The nanobody studied here covers a patch of helices and adjoining loops on an AsnC family transcriptional regulator from Klebsiella pneumoniae, a surface that mixes charged, polar and nonpolar side chains. All structures and effects on binding described here come from computational prediction, not from laboratory experiments.

Target sequence: MGLTSPSTAERVKRLEVRGVIQGYGARVNLAALGYSLQALVRVRPLPGLLQKVDKYIQAMPECIESDKVTGEDCFVMRLVVRDIAQLDTLLDGLAEYAQCNTSVVKSSPVKRRLPPL

Starting nanobody: EVQLVESGGGLVQAGGSLRLSCAASGSISSIKAGGWYRQAPGKQRVVVASIIDDGSAFYSNSVKGRFTISRDNAKNTVYLQMNSLKPEDTAVYYCWLYDSNGNNYWGQGTQVTVSS

Predicted structure:
């Protein structure tokens, strides 16, 4: 028998305990599922509605990521929708609570990836 | 595998009431958000009501004052009480849940039909 090293399972577990690996997931082709449009939406809550907008965004399954950003008490969110009519409906739902600036994504030439380590 | 089971749909006369339930089968992390969407024939699926873990609830304008969303955290269940039903409320109602691990779940839908 040769030298033994920690198993792959042991090495993966150590990274998980250290918090370096935070989870696992599949990379899904959303366009193949009929989600043909994405939008980046800057969301500026109306006065006094910051917390309400934050919670509203959390309750939107079409929002696949959202960040609260500095400088304007603002959110930036990514919406995934089937067509422009669905996008319009979602933005109308937010209009009671916030001003929105919407950019439809033309392409995504850089996929999410790790930075230089 | 986690499945969402909707119940409480059916046929009701205008002005009547129904209570929808949405319960997760299997092991699910605590619910961060949940909601009800509906889809009428030939139309897009649209939000009806949503609720988050602190009890905050949001309603579409077409149902405000008539519908109430609620949750039972111990049972990982979300409810929709629908009062003063109108023919335009006729749709398939879908439950949606979002758990603390970031997973989305959708139900298969329950038919609600409101006769005039």
């Amino acid at each position: 028998m040769g030298l033994t090293s920690p198993s792959t399972a042991e090495r993966v577990k150590r990274l998980e305990v250290r918090g370096v690996i935070q989870g696992y997931g599949a990379r899904v082709n959303l366009a193949a599922l009929g989600y043909s449009l994405q939008a980046l939406v800057r969301v500026r809550p109306l006065p006094g509605l910051l917390q309400k907008v934050d919670k509203y965004i959390q309750a939107m399954p079409e929002c696949i990521e959202s960040d609260k950003v500095t400088g304007e008490d603002c959110f930036v969110m990514r919406l995934v929708v089937r067509d422009i009519a669905q996008l319009d409906t979602l933005l109308d739902g937010l209009a009671e609570y916030a001003q929105c600036n919407t950019s439809v994504v033309k392409s995504s030439p850089v996929k999410r990836r790790l930075p230089p380590l | 595998e986690v499945q969402l089971v909707e119940s409480g749909g059916g046929l009701v006369q205008a002005g009547g009431s129904l209570r929808l339930s949405c319960a997760a089968s299997g092991s699910i992390s605590s619910i961060k958000a949940g909601g009800w969407y509906r889809q009428a024939p030939g139309k897009q699926r649209v939000v009806v009501a949503s609720i988050i873990d602190d009890g905050s609830a949001f309603y579409s304008n077409s149902v405000k004052g008539r519908f109430t969303i609620s949750r039972d955290n111990a049972k990982n269940t979300v409810y929709l009480q629908m009062n003063s039903l109108k023919p335009e409320d006729t749709a398939v109602y879908y439950c949606w849940l979002y758990d603390s691990n970031g997973n989305n779940y959708w139900g298969q839908g329950t038919q609600v039909t409101v006769s005039s």

Residues are numbered sequentially along each chain, not by an antibody scheme. At the outset, the binder's CDR2 lies against the target helix bearing K52, K55, Y56 and A59, while binder residues Y37, W96 and W106 gather around the target's loop residue P61. Each step mutates the current lead, the best design so far.

What does I52V do in the binder's CDR2? It comes out ahead in the prediction and becomes the current lead. Valine packs against the target's K55 and A59 just as isoleucine did, and the binder's D53 gains a salt bridge to K55. Removing a methyl group may let the loop settle closer to that lysine.

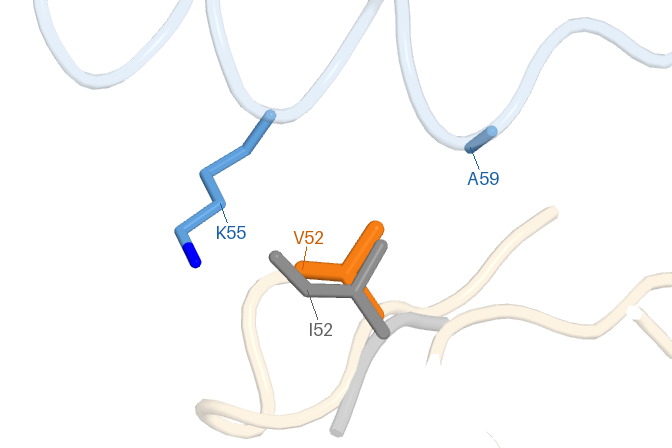
I52V beside target K55 and A59, with the old side chain in gray, the new one in orange and target residues in blue. Dashes in these pictures mark polar contacts in a single prediction; the description keeps to bonds found in a majority of the models.

How does the binder respond to A33G in CDR1 together with F58G in CDR2? The calculation strongly disfavors the pair. The alanine rested on the target's A59, and the phenylalanine on its K52, K55, Y56 and Y97. With glycines there, no reliable binding arrangement emerges. Losing the ring's broad contact is a plausible cause, though the two mutations cannot be separated.

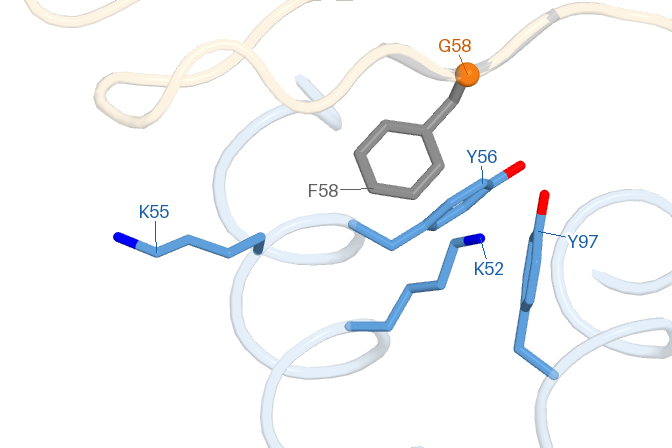
F58G, overlaid on the earlier design's pose, with target K52, K55, Y56 and Y97.

What about Y98R, in CDR3? This mutation is favored by the calculation and is carried forward. The tyrosine had no consistent contact, whereas arginine hydrogen bonds to the target backbone at Q58 and M60. Its long side chain ends in hydrogen bond donors, which suit exposed carbonyls where a helix gives way to a loop. The binder's V52 also gains contact with target Q58, while its A33 eases off target A59.

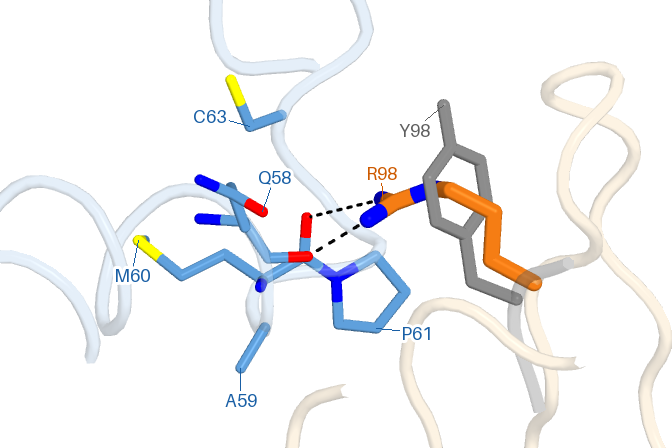
Y98R with target Q58, A59, M60, P61 and C63.

How does F58Y, which adds a hydroxyl to the CDR2 ring, compare? It comes out behind in the prediction. Tyrosine keeps the packing on target K52, K55 and Y56, reaches Y97 and hydrogen bonds to the K52 backbone, but the binder's V52 loses target Q58. The new bond may not repay the cost of taking the hydroxyl out of water.

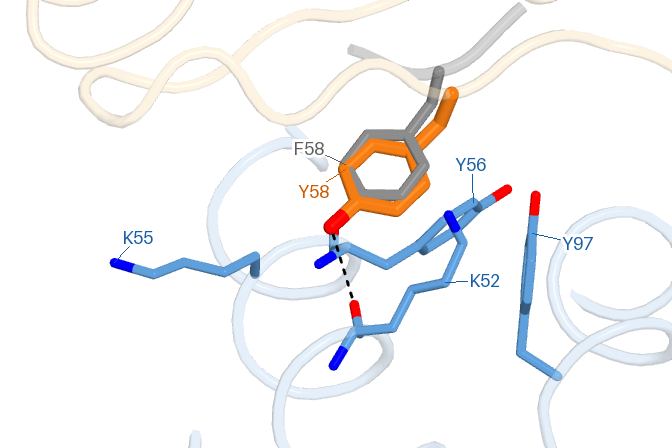
F58Y with target K52, K55, Y56 and Y97.

What follows from R98L in CDR3? The calculation disfavors it. Leucine's side chain cannot hydrogen bond and only grazes the target's Q58. The binder's A33 returns to target A59, and its V52 leaves target Q58. The arginine's polar tip therefore seems to be what makes this position useful.

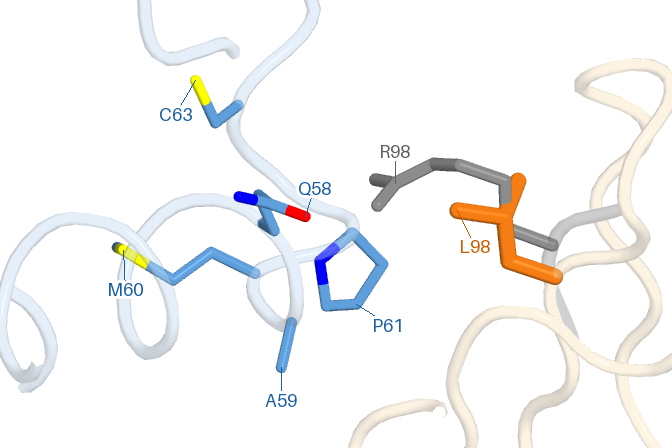
R98L with target Q58, A59, M60, P61 and C63.

Where do V52L in CDR2 and W96V in CDR3 leave the design? Far behind in the prediction. Leucine keeps target K55 and A59 but not Q58, and valine loses the tryptophan's hold on target A59 and P61. The binder shifts: its W106 leaves P61, and its Q44 trades a hydrogen bond to target T89 for packing on target R82. The missing indole may have supported the whole arrangement, but neither mutation is tested alone.

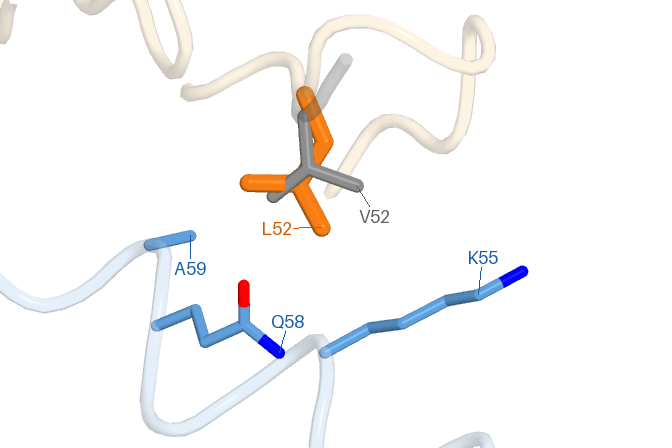
V52L with target K55, Q58 and A59.

What is the effect of D54S in CDR2? It is disfavored by the calculation. Aspartate packed against the target's K55 and formed a salt bridge with it, while the neutral serine hardly reaches it. The hydrogen bond from binder Q44 to target T89 also goes. The lysine appears to be best served by an opposite charge here.

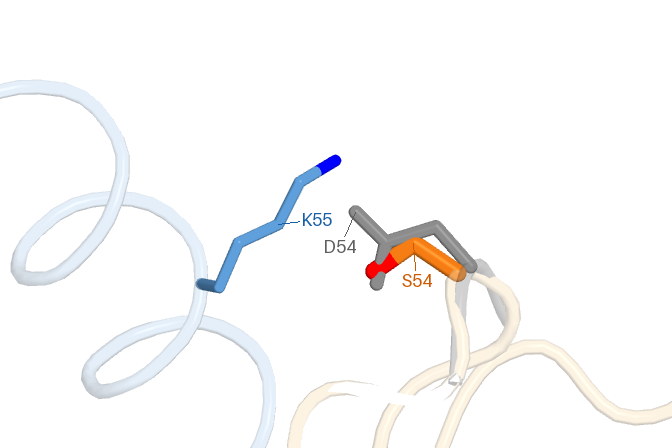
D54S with target K55.

How do V52E and F58Y, both in CDR2, fare together? They come out far behind in the prediction. Valine packed on target K55, Q58 and A59, and phenylalanine on target K52, K55 and Y56, but the variant finds no dependable pose. F58Y alone kept one, so glutamate probably adds damage, perhaps by placing a charge against the nonpolar A59.

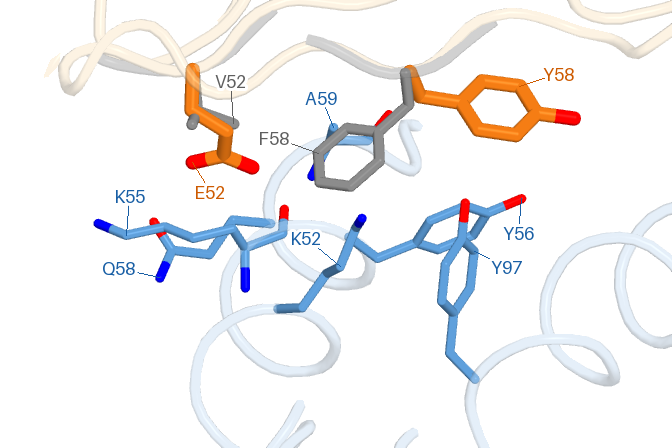
F58Y and V52E, overlaid on the earlier design's pose, with target K52, K55, Y56, Q58, A59 and Y97.

What happens with S50F in CDR2 plus R98I in CDR3? The combination is heavily disfavored by the calculation. Serine only brushed the target's A59, and phenylalanine now packs on both Y56 and A59, but isoleucine gives up the arginine's backbone bonds. Binder A33 and F58 gain some packing, while binder V52 loses target Q58 and A59, and binder Q44 loses target T89. The new ring may crowd the valine out, compounding the loss of the arginine.

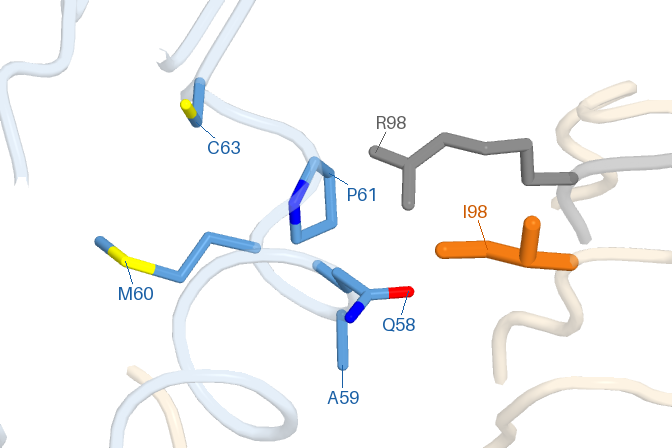
R98I with target Q58, A59, M60, P61 and C63.

And A33N in CDR1, paired with F58Y? This step ends far behind in the prediction. Where alanine made only glancing contact, asparagine bonds to the target's Q58 backbone and packs on A59. Tyrosine bonds to the target's K52 backbone and reaches Y97, but loses K55. Binder V52 loses target Q58 and A59, binder Q44 loses target T89, and binder K32 comes close to the like charge of target K55. The lost contacts and repulsion may outweigh the new hydrogen bonds.

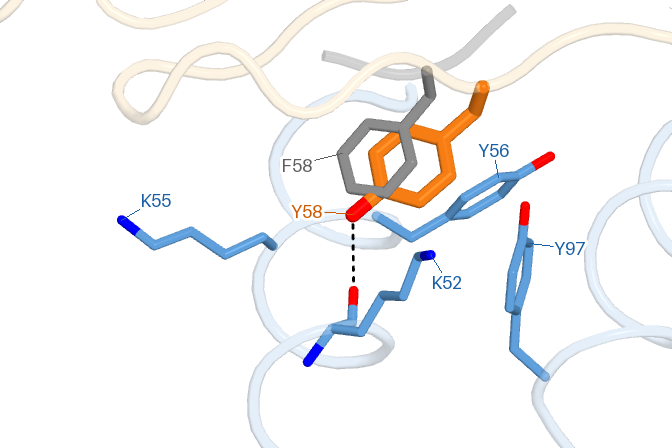
F58Y with target K52, K55, Y56 and Y97.

What comes of A33I and F58E at the same positions? The calculation disfavors them by a wide margin, and no trustworthy pose is found. Glutamate might seem a match for the target's K52 and K55, but it cannot reproduce a flat ring lying on their carbon chains and on target Y56. Isoleucine may also be too bulky where alanine just brushed target Q58 and A59.

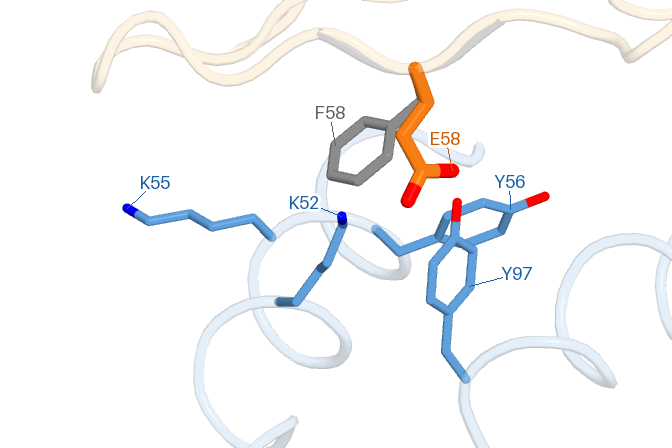
F58E, overlaid on the earlier design's pose, with target K52, K55, Y56 and Y97.

How does CDR2 take D53Y with F58V? The pair comes out far behind in the prediction, with no well-defined complex. One mutation removes a salt bridge to the target's K55, and the other shrinks the ring that covered target K52, K55 and Y56. Either loss could contribute.

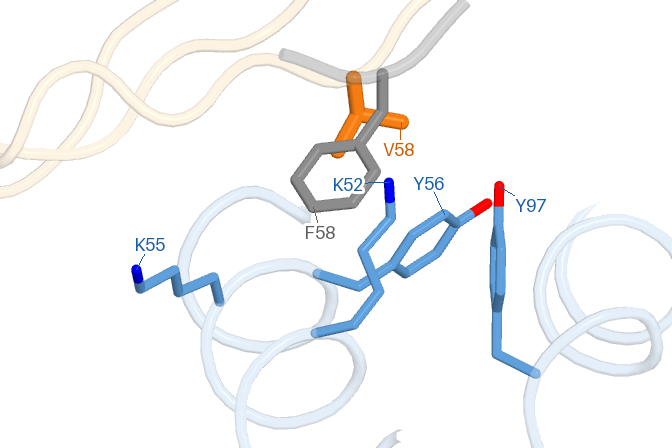
F58V with target K52, K55, Y56 and Y97.

What does S56T change in CDR2? The design comes out ahead in the prediction and becomes the current lead. Threonine, like serine, only skims the target's K55, though the binder's F58 now also packs on target Y97. The branched side chain may steady the loop, but its own contacts do not explain the gain.

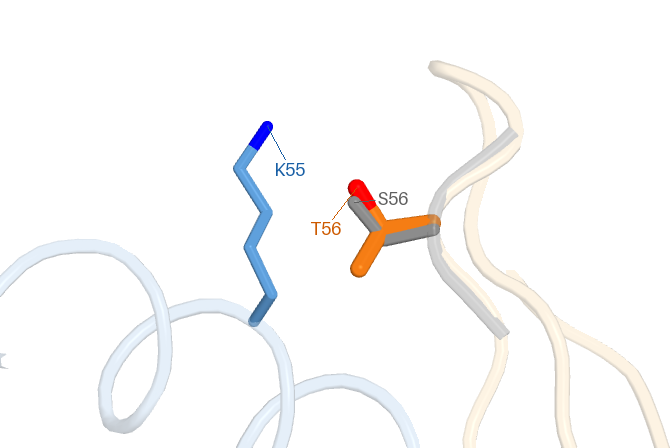
S56T with target K55.

With that threonine in place, how does F58Y perform? It is strongly disfavored by the calculation. The ring still packs on target K52, K55, Y56 and Y97, and now hydrogen bonds to the backbone of both K52 and Y56. These contacts do not account for so large a drop, although burying the hydroxyl may be costly.

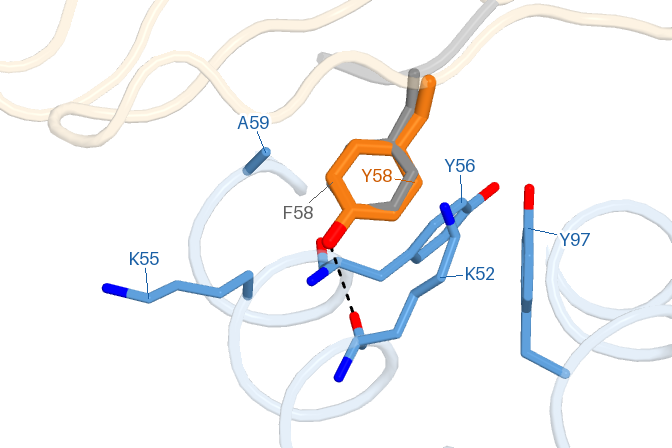
F58Y with target K52, K55, Y56, A59 and Y97.

What do G102E and N104V do in CDR3? The calculation favors them, and both join the current lead. Binder position 102 has no lasting target contact before or after, and the new valine lightly touches the target's P61, which asparagine did not consistently reach. A nonpolar group suits proline, but so faint a contact explains little, and neither mutation can claim the credit alone.

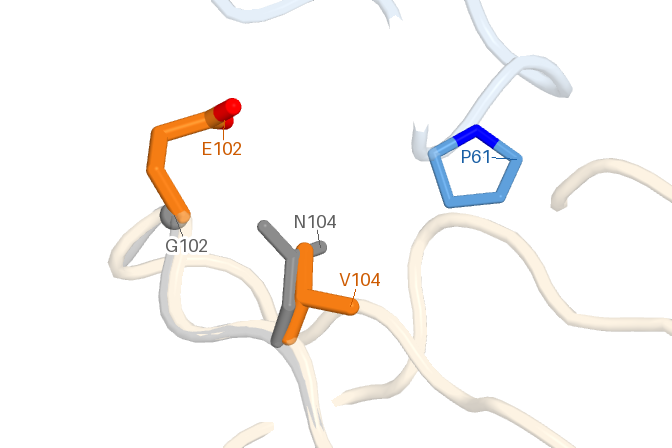
N104V and G102E with target P61.

How does F58Y fare alongside this altered CDR3? It comes out behind in the prediction. Tyrosine retains the phenylalanine's packing and adds backbone bonds to target K52 and Y56. Binder Q44 gains packing on target A85, while binder V52 loses target Q58. Across different backgrounds, the site seems to prefer a purely nonpolar ring.

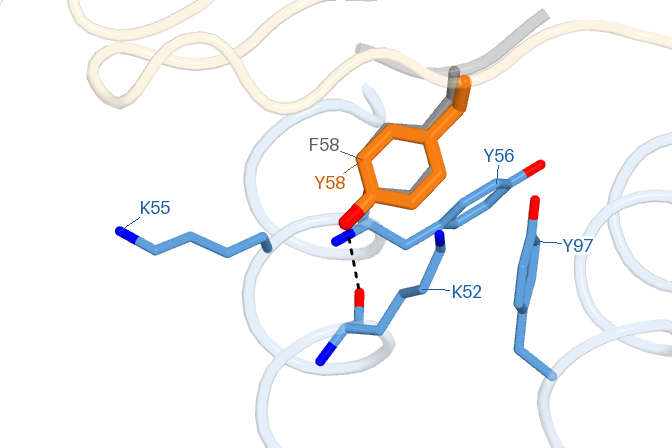
F58Y with target K52, K55, Y56 and Y97.

What is the result of V52Y in CDR2? The calculation disfavors it. Tyrosine packs on the target's K55 and Q58 and hydrogen bonds to Q58, but gives up the valine's contact with A59, which the binder's A33 picks up. Since valine also beat isoleucine, a compact side chain probably fits this spot best.

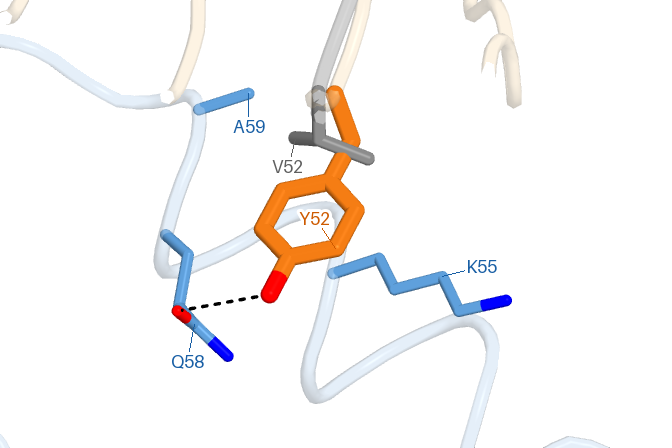
V52Y with target K55, Q58 and A59.

The best design overall carries I52V, S56T, Y98R, G102E and N104V. It comes out far ahead of the start in the prediction, with a confidently modelled interface.

Final nanobody: EVQLVESGGGLVQAGGSLRLSCAASGSISSIKAGGWYRQAPGKQRVVVASIVDDGTAFYSNSVKGRFTISRDNAKNTVYLQMNSLKPEDTAVYYCWLRDSNENVYWGQGTQVTVSS

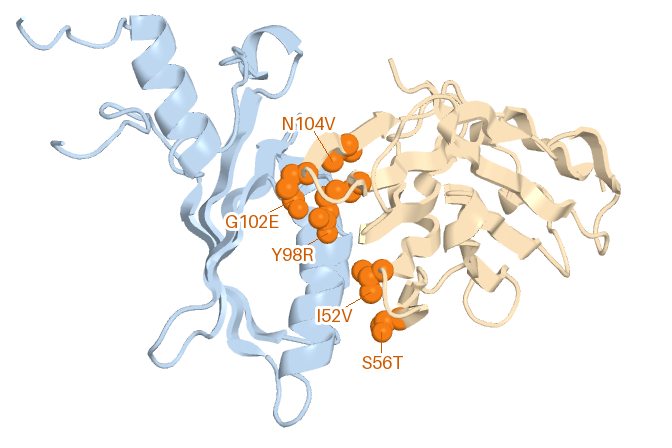
The whole final complex, with the target in pale blue, the binder in pale orange and side chains that differ from the start as orange spheres.

Against this target, the predictions favor a binder with phenylalanine at 58, lying across target K52, K55, Y56 and Y97, and a small nonpolar valine at 52, against target K55, Q58 and A59. They favor aspartate at binder position 54 to pair with target K55, and arginine at 98 to reach the target's Q58 backbone. Binder T56, and E102 with V104, are favored for less clear reasons.

Binder W96, Y37 and W106 surround target P61, and polar links join binder Y37, Q44 and K64 to target E62, T89 and E96 respectively, though none of these binder residues is mutated alone. The predictions argue against tyrosine at binder position 58, bulk at 52, a neutral serine at 54 and aliphatic side chains at 98. Every pair of mutations that removes the ring at 58 or 96 also falls far behind, so the calculation favors keeping the existing packing over adding hydrogen bonds at its expense.